# An antibody Fv against an OsmC family protein

An arginine at the end of a helix stood at the center of this site on an OsmC family protein from Enterobacteriaceae, with both chains of the starting antibody Fv gathered around it. All structures and effects on binding described here were inferred by computation, and none was observed experimentally.

Target: MLVASAASCYVMTLAAMMDARKLPEADITVETTLTGVLDAGLRIAHDVHIVFDEKASAEEIQRVEVLVESADSACMVGNLLRKGGVEVTVQGHLSV

Starting Fv: VH: QVQLQQWGAGLLKPSETLSLTCGVYGESFSGYYWSWVRQPPGKRLEWIGEIKSSGSANYHPSLKSRVTISLDMSKNQFSLNLTSVTAADTAVYFCARLDLSYREDPYPWGQGTLVTVSS VL: DIQMTQSPSFVSASVGDRVTITCRASQGIGKDLAWYQQKPGKAPKLVIYAADKLKSGVPSRFSGSGSGTEFTLTISSLQPEDFATYYCQHDIFGVSFGQGTKLEIK

Predicted structure:
């Protein structure tokens, strides 16, 4: 439940950012993992894979690289988790 | 090294169409968002809209019904048309490259054009 | 649709003063925030990008900080050429500007 909520918030935030700037359509998948123990600290890590249409320009792909990090900073669920002491990280893997 | 220069008529009567053009010099038009921004006298900057080399445009919702931004790839230029102007459209109009606010270099702006809509 | 709210709207200060201007976003925007300086009759000029990175050629008395929804621009010791209007801007969820902060000499 917690992992699914964090992953959904992240993907929806990233997709909304890309749509707002009319960036190229892409296949976005995220693998979100929870590690650690409740009393010693929890960590959520998003592994984001973004596969673009071959028409995407290098500049557009670079913009999406920035959005991978921005979506994490803007994600409400992730920020609530951080306030609760959970470490949240993201790593993007972009390809055509 | 990128420079923007803009031109167009600065004095209009109500109901006329505002038409401005921006030339992009020193780099290719491709791969960037190119914006029009206006500033009424003594007021805040107001984003009008943007266009990229595919011809895809985004407009501020309050202006969408009256605004068209278009491009001419062969001349490396983009333009603004705003129909049915009123005195409320009096402003300095700028073209600019307003990419994501993480880019190190550069954020070029045109020199500005005062457009006055007389009564 | 993100609203950018600057405070204060107006600052009266003397040469040598330290000034802090705040920009608040209605939702989180990471570090995707720029600060511009605009003098009368001129186009805005970039001062800070990525919330806290100084544009090349801008004096080191300018600094930026913040992330998420709260951002600040600080001028550590005002000089005569710093009196201008300052705008924050983001472009992640579309483009918006703050309403501006006018910095005037006391």
């Amino acid at each position: 439940m917690l992992v699914a909520s964090a992953a959904s918030c992240y993907v929806m935030t990233l997709a909304a950012m890309m749509d707002a700037r009319k960036l190229p359509e892409a296949d976005i998948t995220v693998e979100t993992t929870l590690t650690g123990v409740l009393d010693a600290g929890l960590r959520i890590a998003h592994d984001v894979h973004i596969v673009f249409d071959e028409k995407a320009s290098a500049e557009e792909i670079q913009r999406v690289e920035v959005l991978v990090e921005s979506a994490d900073s803007a994600c409400m669920v992730g920020n609530l988790l951080r306030k609760g002491g959970v470490e949240v990280t993201v790593q993007g893997h972009l390809s055509v | 090294q990128v420079q923007l220069q803009q031109w167009g008529a600065g004095l209009l009567k109500p109901s006329e169409t505002l038409s401005l053009t921006c030339g992009v010099y020193g780099e290719s038009f491709s791969g960037y968002y190119w914006s029009w921004v206006r500033q009424p006298p003594g007021k805040r900057l107001e984003w009008i809209g943007e266009i990229k080399s595919s011809g895809s445009a985004n407009y501020h919702p309050s202006l969408k019904s009256r605004v068209t931004i278009s491009l001419d790839m062969s001349k490396n230029q983009f333009s603004l048309n705003l129909t049915s102007v009123t005195a409320a459209d009096t402003a300095v109009y700028f073209c600019a490259r307003l990419d994501l606010s993480y880019r190190e270099d550069p954020y070029p702006w045109g020199q500005g054009t005062l457009v006055t809509v007389s009564s | 649709d993100i609203q950018m709210t600057q405070s204060p709207s107006f600052v009266s200060a003397s040469v040598g003063d330290r000034v802090t201007i705040t920009c608040r976003a209605s939702q989180g925007i990471g570090k995707d925030l720029a600060w511009y300086q605009q003098k009368p009759g001129k186009a805005p000029k970039l001062v800070i990008y990525a919330a806290d990175k100084l544009k090349s050629g801008v004096p080191s008395r300018f600094s930026g900080s913040g992330s998420g929804t709260e951002f600040t621009l600080t001028i550590s010791s005002l000089q005569p050429e710093d009196f201008a209007t300052y705008y924050c801007q983001h472009d992640i969820f579309g483009v918006s500007f703050g309403q501006g902060t006018k910095l005037e000499i006391k």

HC and LC mark residues of the antibody's heavy and light chains, numbered sequentially along each chain. Residues without a prefix belong to the target.

The central arginine, R21, formed a salt bridge with HC E50 and hydrogen bonds with HC Y33 and the backbone of LC D91. CDR-H2 followed the adjoining loop at K22, CDR-H3 lay against a second helix at Q62, R63 and V66, and CDR-L3 covered A16, M17 and L67. Each candidate was compared with the parent sequence, meaning the best design up to that point.

## Around R21 and the edge of CDR-L1

HC E50D, in CDR-H2, was predicted to impair binding. The glutamate had paired with R21, and with aspartate the Fv could not be placed reliably on the target. Aspartate kept the charge but was a methylene shorter, so the salt bridge probably depended on reach.

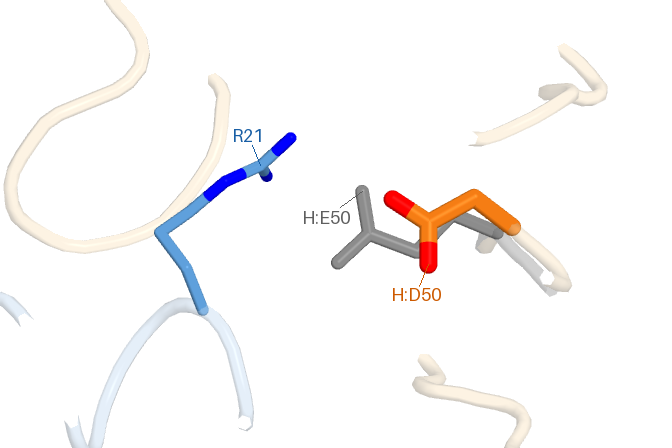
HC E50D near R21, overlaid on the parent's pose, with the old side chain gray, the new one orange and target residues blue. Only one of the repeated predictions is pictured each time, with dashes for its possible hydrogen bonds; some don't hold up in repeat predictions, and the text doesn't count them.

A candidate combining HC A57D, LC G30E and LC I92M was predicted to be tolerated, with no clear gain, and was not kept. The Fv adopted a different pose. HC 57 in CDR-H2 lost its backbone hydrogen bond to K22, and LC 92 in CDR-L3 moved from M17 and L67 to R21. LC 30 in CDR-L1, previously just brushing S73, formed salt bridges with both R21 and R63. These new charge pairs may have offset the losses.

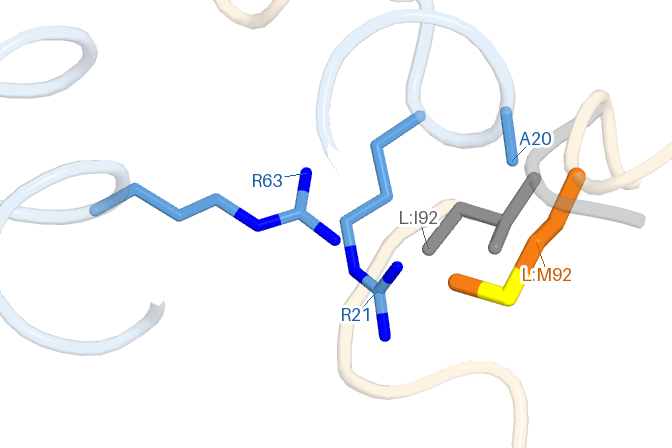
LC I92M with A20, R21 and R63, the old binder overlaid on the new pose.

HC Y33E, HC A57W and LC G30L together underperformed in silico and gave no dependable pose. In CDR-H1, HC Y33 had rested against R21 and R63 while hydrogen bonding to the R21 backbone, a role glutamate would struggle to fill despite its complementary charge. The other substitutions added bulk near K22 and S73, so any of the three could have been responsible.

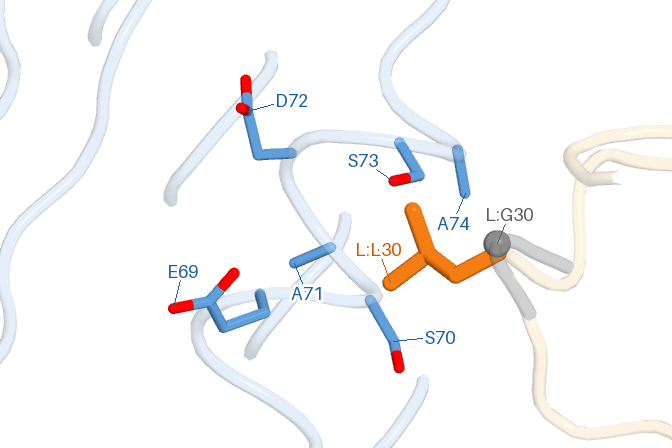
LC G30L beside target residues E69 to A74, overlaid on the parent's pose.

## CDR-L3 and its neighbors

LC F93S was predicted to be advantageous and became the parent sequence. The CDR-L3 phenylalanine had lain against A16 and M17, whereas serine only grazed A20 and R21. Elsewhere, LC D32 came to rest on V66, while HC N58 lost its packing with K22 and HC L100 with R63. The contacts alone did not explain the gain, though removing the ring may have let the light chain settle more comfortably.

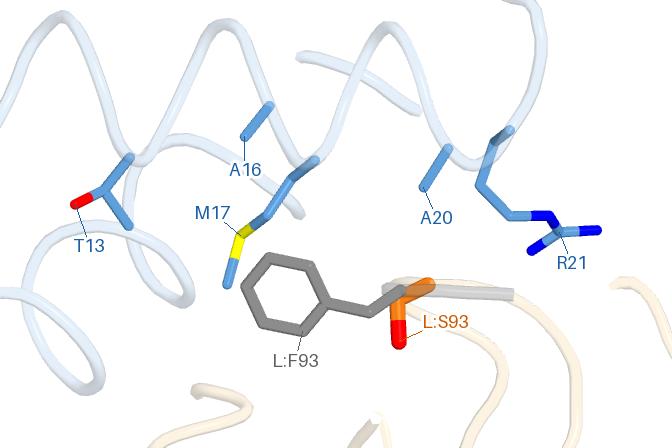
LC F93S with T13, A16, M17, A20 and R21.

The next candidate carried HC Y33R, HC S56F and LC S93T, and was predicted to be severely damaging. No credible complex emerged. Arginine replaced the tyrosine that held R21, bringing a positive charge to an already basic patch. Repulsion was a plausible cause, but the added bulk at HC 56 near K22, or at LC 93 near A20 and R21, could not be excluded.

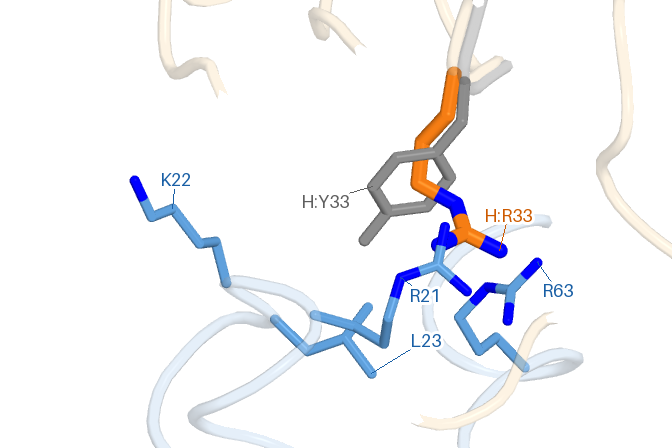
HC Y33R with R21, K22, L23 and R63, overlaid on the parent's pose.

LC D32N, LC I92V and LC G94D were together predicted to improve binding greatly, and all three entered the parent sequence. The local changes were modest. LC N32 in CDR-L1 stayed on V66, the smaller LC V92 kept M17 and S70 but released L67, and LC D94 remained at the fringe of R21. Farther off, LC D91 gave up its bonds to R63, HC D99 packed against that arginine, and HC Y102 gained a hydrogen bond to E69. The benefit may have come from this resettling along the helix, but no single substitution could be credited.

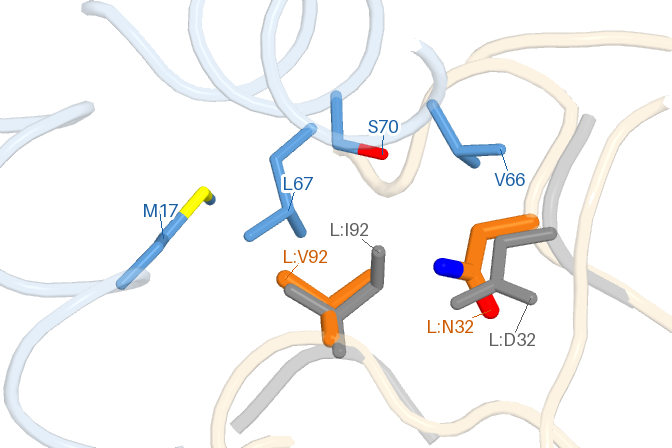
LC I92V and LC D32N with M17, V66, L67 and S70.

## The heavy-chain loops and their light-chain partners

With HC K52R, HC Y102H and LC V92I, the candidate underperformed badly in silico. Arginine in CDR-H2 preserved the lysine's bonds to E60 and the K22 backbone, but histidine in CDR-H3 lost V66 and E69 and only skimmed Q62. The restored isoleucine regained L67 and made a backbone hydrogen bond to R21. LC D91 returned to R63, while HC Y32, HC Y33 and HC D99 lost contacts with E59, R21 and R63, respectively. This partly undid the preceding rearrangement, and the light chain's gains apparently did not cover the heavy chain's losses.

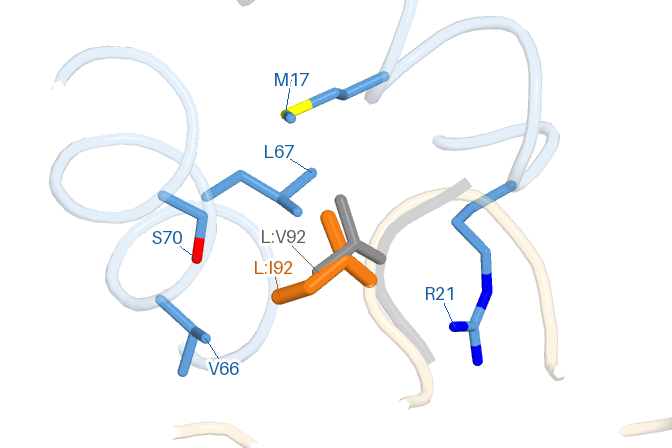
LC V92I with M17, R21, V66, L67 and S70.

HC G31V, HC Y33R and LC Q27Y were predicted to impair binding sharply, leaving the pose unresolved. HC G31 had lightly touched S57, E59 and E60, and LC Q27 had been at the margin near A74. Like both earlier candidates that replaced HC Y33, this one lost a defined pose, which suggested that the tyrosine's hold on R21 mattered, although it was never changed alone.

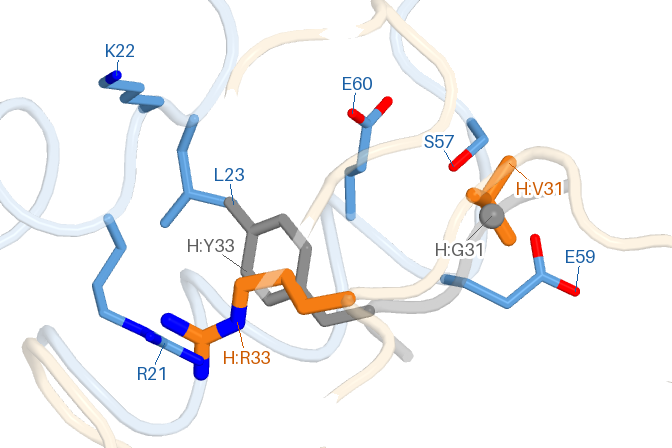
HC Y33R and HC G31V with R21 to L23, S57, E59 and E60, overlaid on the parent's pose.

The combination of HC N58Q, HC R103S and LC I29S was predicted to be highly damaging. The parent's residues had met K22, Q62 and S70, respectively, and no trustworthy pose remained. LC I29 had bonded through its backbone, which serine could also do, so any harm there may have come from losing a side chain that supported CDR-L1. The individual effects could not be separated.

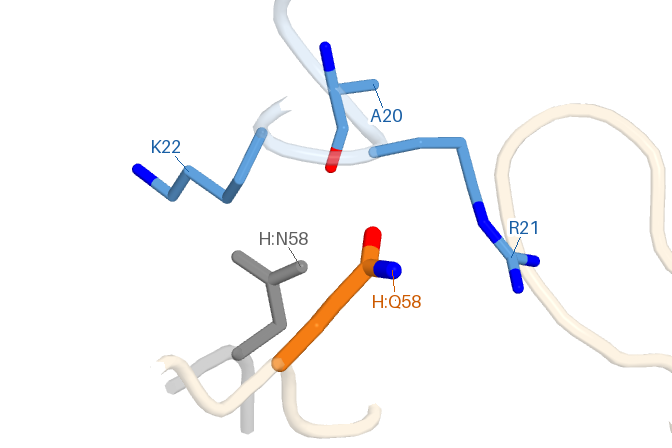
HC N58Q with A20, R21 and K22.

## Along M17 and S70

LC V92Y alone was predicted to impair binding severely. Valine had fitted against M17 and S70, and with tyrosine the Fv found no convincing placement. This spot between the helices probably had too little room for an aromatic ring.

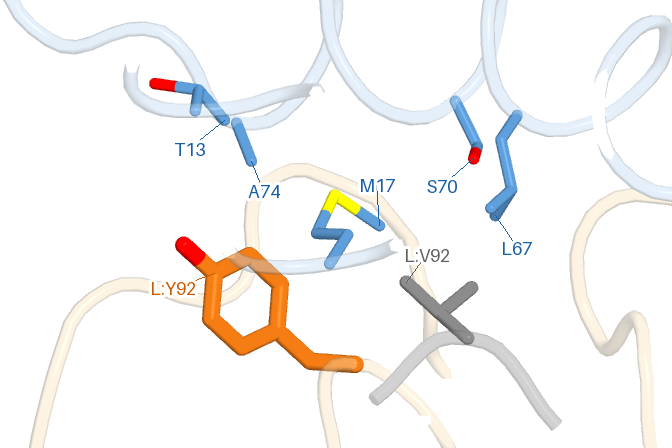
LC V92Y with T13, M17, L67, S70 and A74.

LC G28I also fell far below the parent sequence in silico. The CDR-L1 glycine had passed close to M17, S70, S73 and A74, and its replacement left the pose uncertain. A branched side chain may have crowded the helix or disfavored a backbone shape open to glycine.

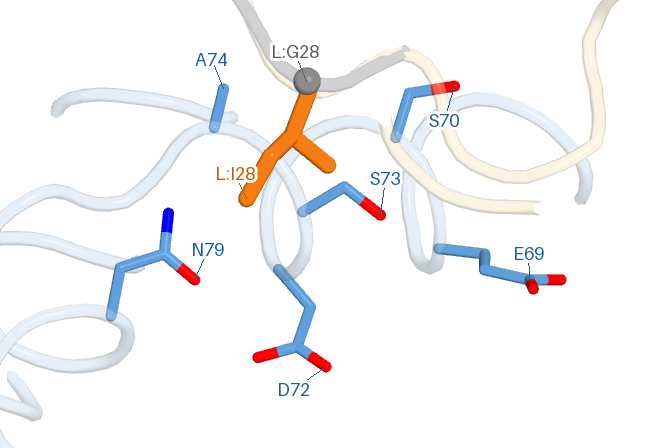
LC G28I with E69, S70, D72, S73, A74 and N79, overlaid on the parent's pose.

HC K52W, HC R103N and LC V92E were predicted to be very damaging as a set, and yielded no reliable complex. Tryptophan could not replace the lysine's salt bridge to E60, asparagine shortened the side chain resting on Q62, and glutamate put a charge beside hydrophobic M17. Each was a plausible liability.

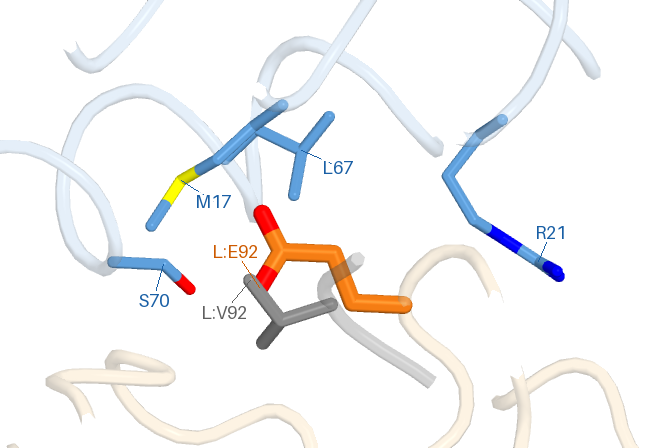
LC V92E with M17, R21, L67 and S70, overlaid on the parent's pose.

## The CDR3 loops

A large impairment of binding was predicted for LC V95W. The CDR-L3 valine had made only glancing contact with R21, yet tryptophan left no well-defined pose. So slight a contact did not explain the loss, but the large ring may have disturbed the loop or its fit against the heavy chain.

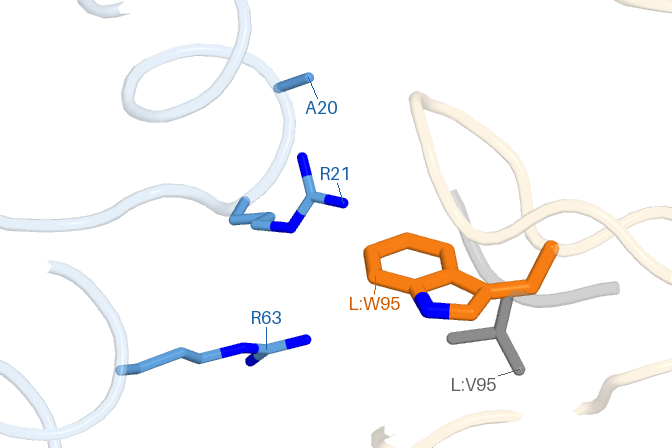
LC V95W with A20, R21 and R63.

HC Y102L was predicted to leave binding about the same and was not carried forward. Leucine gave up the tyrosine's contacts with V66 and E69 and lay against E59. Its neighbor HC S101 picked up Q62, R63 and V66, while HC A57 lost its bond to K22 and HC R103 left Q62. CDR-H3 seemed able to cover this helix in more than one way, without needing the E69 hydrogen bond.

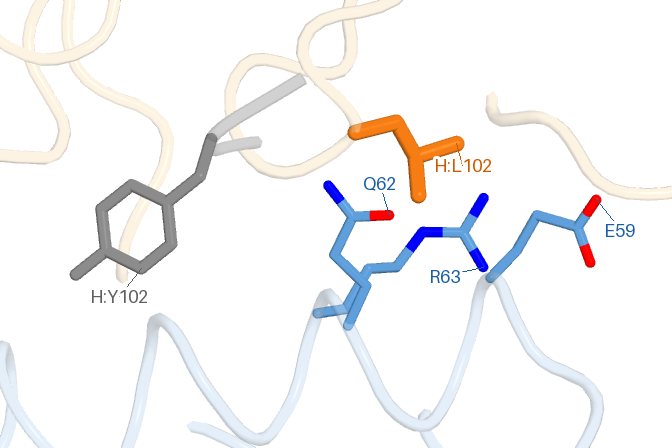
HC Y102L with E59, Q62 and R63, the old binder overlaid on the new pose.

## R21 and the K22 loop

HC E50M, LC D91E and LC V92Q underperformed by a wide margin in silico, with no settled pose. Both acidic residues had formed salt bridges with R21. Methionine removed one charge and glutamate lengthened the other side chain, while glutamine brought a polar group to M17 and S70. Disruption around R21 would agree with the HC E50D result, but was not isolated here.

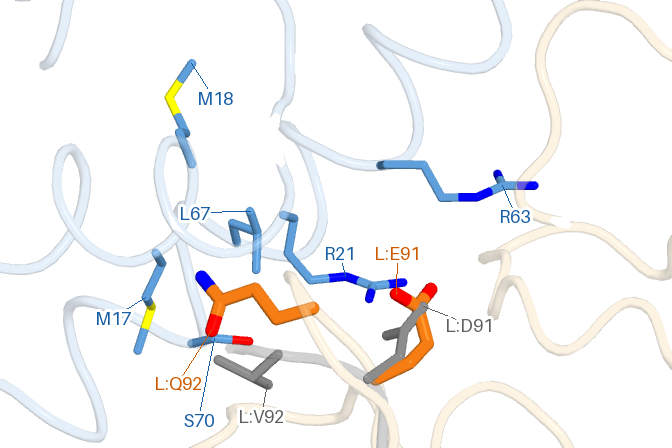
LC V92Q and LC D91E with M17, M18, R21, R63, L67 and S70, overlaid on the parent's pose.

HC S56T, in CDR-H2, was predicted to improve binding and was kept. Serine had scarcely reached K22, whereas threonine packed against it, probably helped by the extra methyl group. HC N58 gained a hydrogen bond to the R21 backbone, and HC Y33 lost its packing on R21 but kept its hydrogen bond.

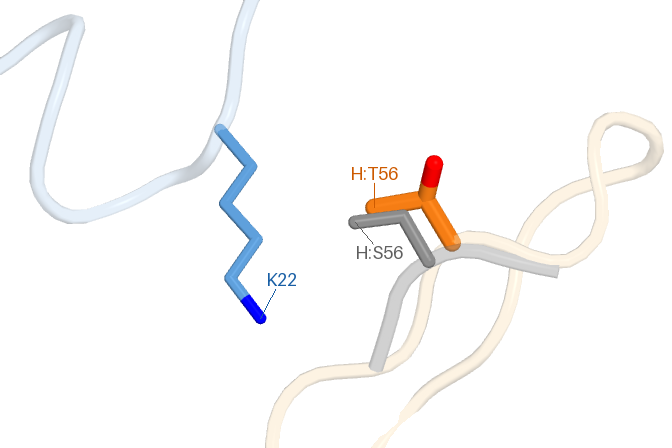
HC S56T with K22.

## The resulting interface

The best design carried HC S56T, LC D32N, LC I92V, LC F93S and LC G94D. It far outperformed the starting Fv in silico, with a confidently modelled interface.

Final Fv: VH: QVQLQQWGAGLLKPSETLSLTCGVYGESFSGYYWSWVRQPPGKRLEWIGEIKSSGTANYHPSLKSRVTISLDMSKNQFSLNLTSVTAADTAVYFCARLDLSYREDPYPWGQGTLVTVSS VL: DIQMTQSPSFVSASVGDRVTITCRASQGIGKNLAWYQQKPGKAPKLVIYAADKLKSGVPSRFSGSGSGTEFTLTISSLQPEDFATYYCQHDVSDVSFGQGTKLEIK

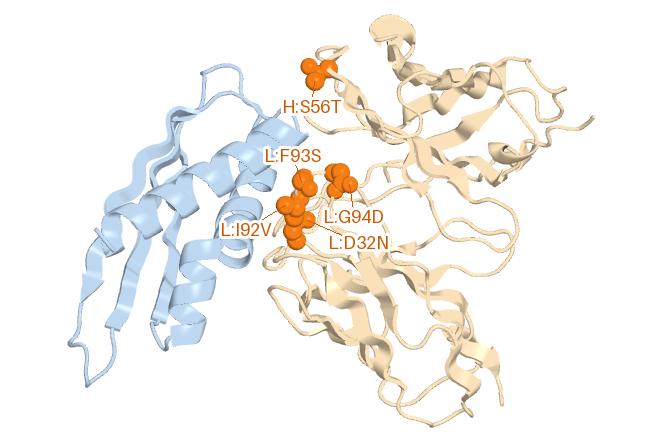
The whole final complex, with the target pale blue, the binder pale orange and side chains that differ from the start as orange spheres.

The predictions favored acidic partners for R21: a full-length glutamate at HC 50 and aspartate at LC 91, with HC Y33 bonding to its backbone. At the neighboring loop, they favored HC T56, HC A57 and HC N58 around K22, and a basic residue at HC 52 to pair with E60. Along the second helix, HC D99 paired with R63, HC R103 with E65, and LC N32 covered V66, while HC 102 accepted either tyrosine or leucine.

On the light chain, the predictions favored compact side chains: valine at LC 92 against M17, L67 and S70, serine over phenylalanine at LC 93, and glycine at LC 28, where CDR-L1 approached closely enough for backbone bonds to S70 and S73. The clearest things to avoid were added bulk at LC 28, LC 92 and LC 95 and a shorter acid at HC 50. Replacing HC Y33 with a charged residue also looked unfavorable, although that evidence came only from combined substitutions.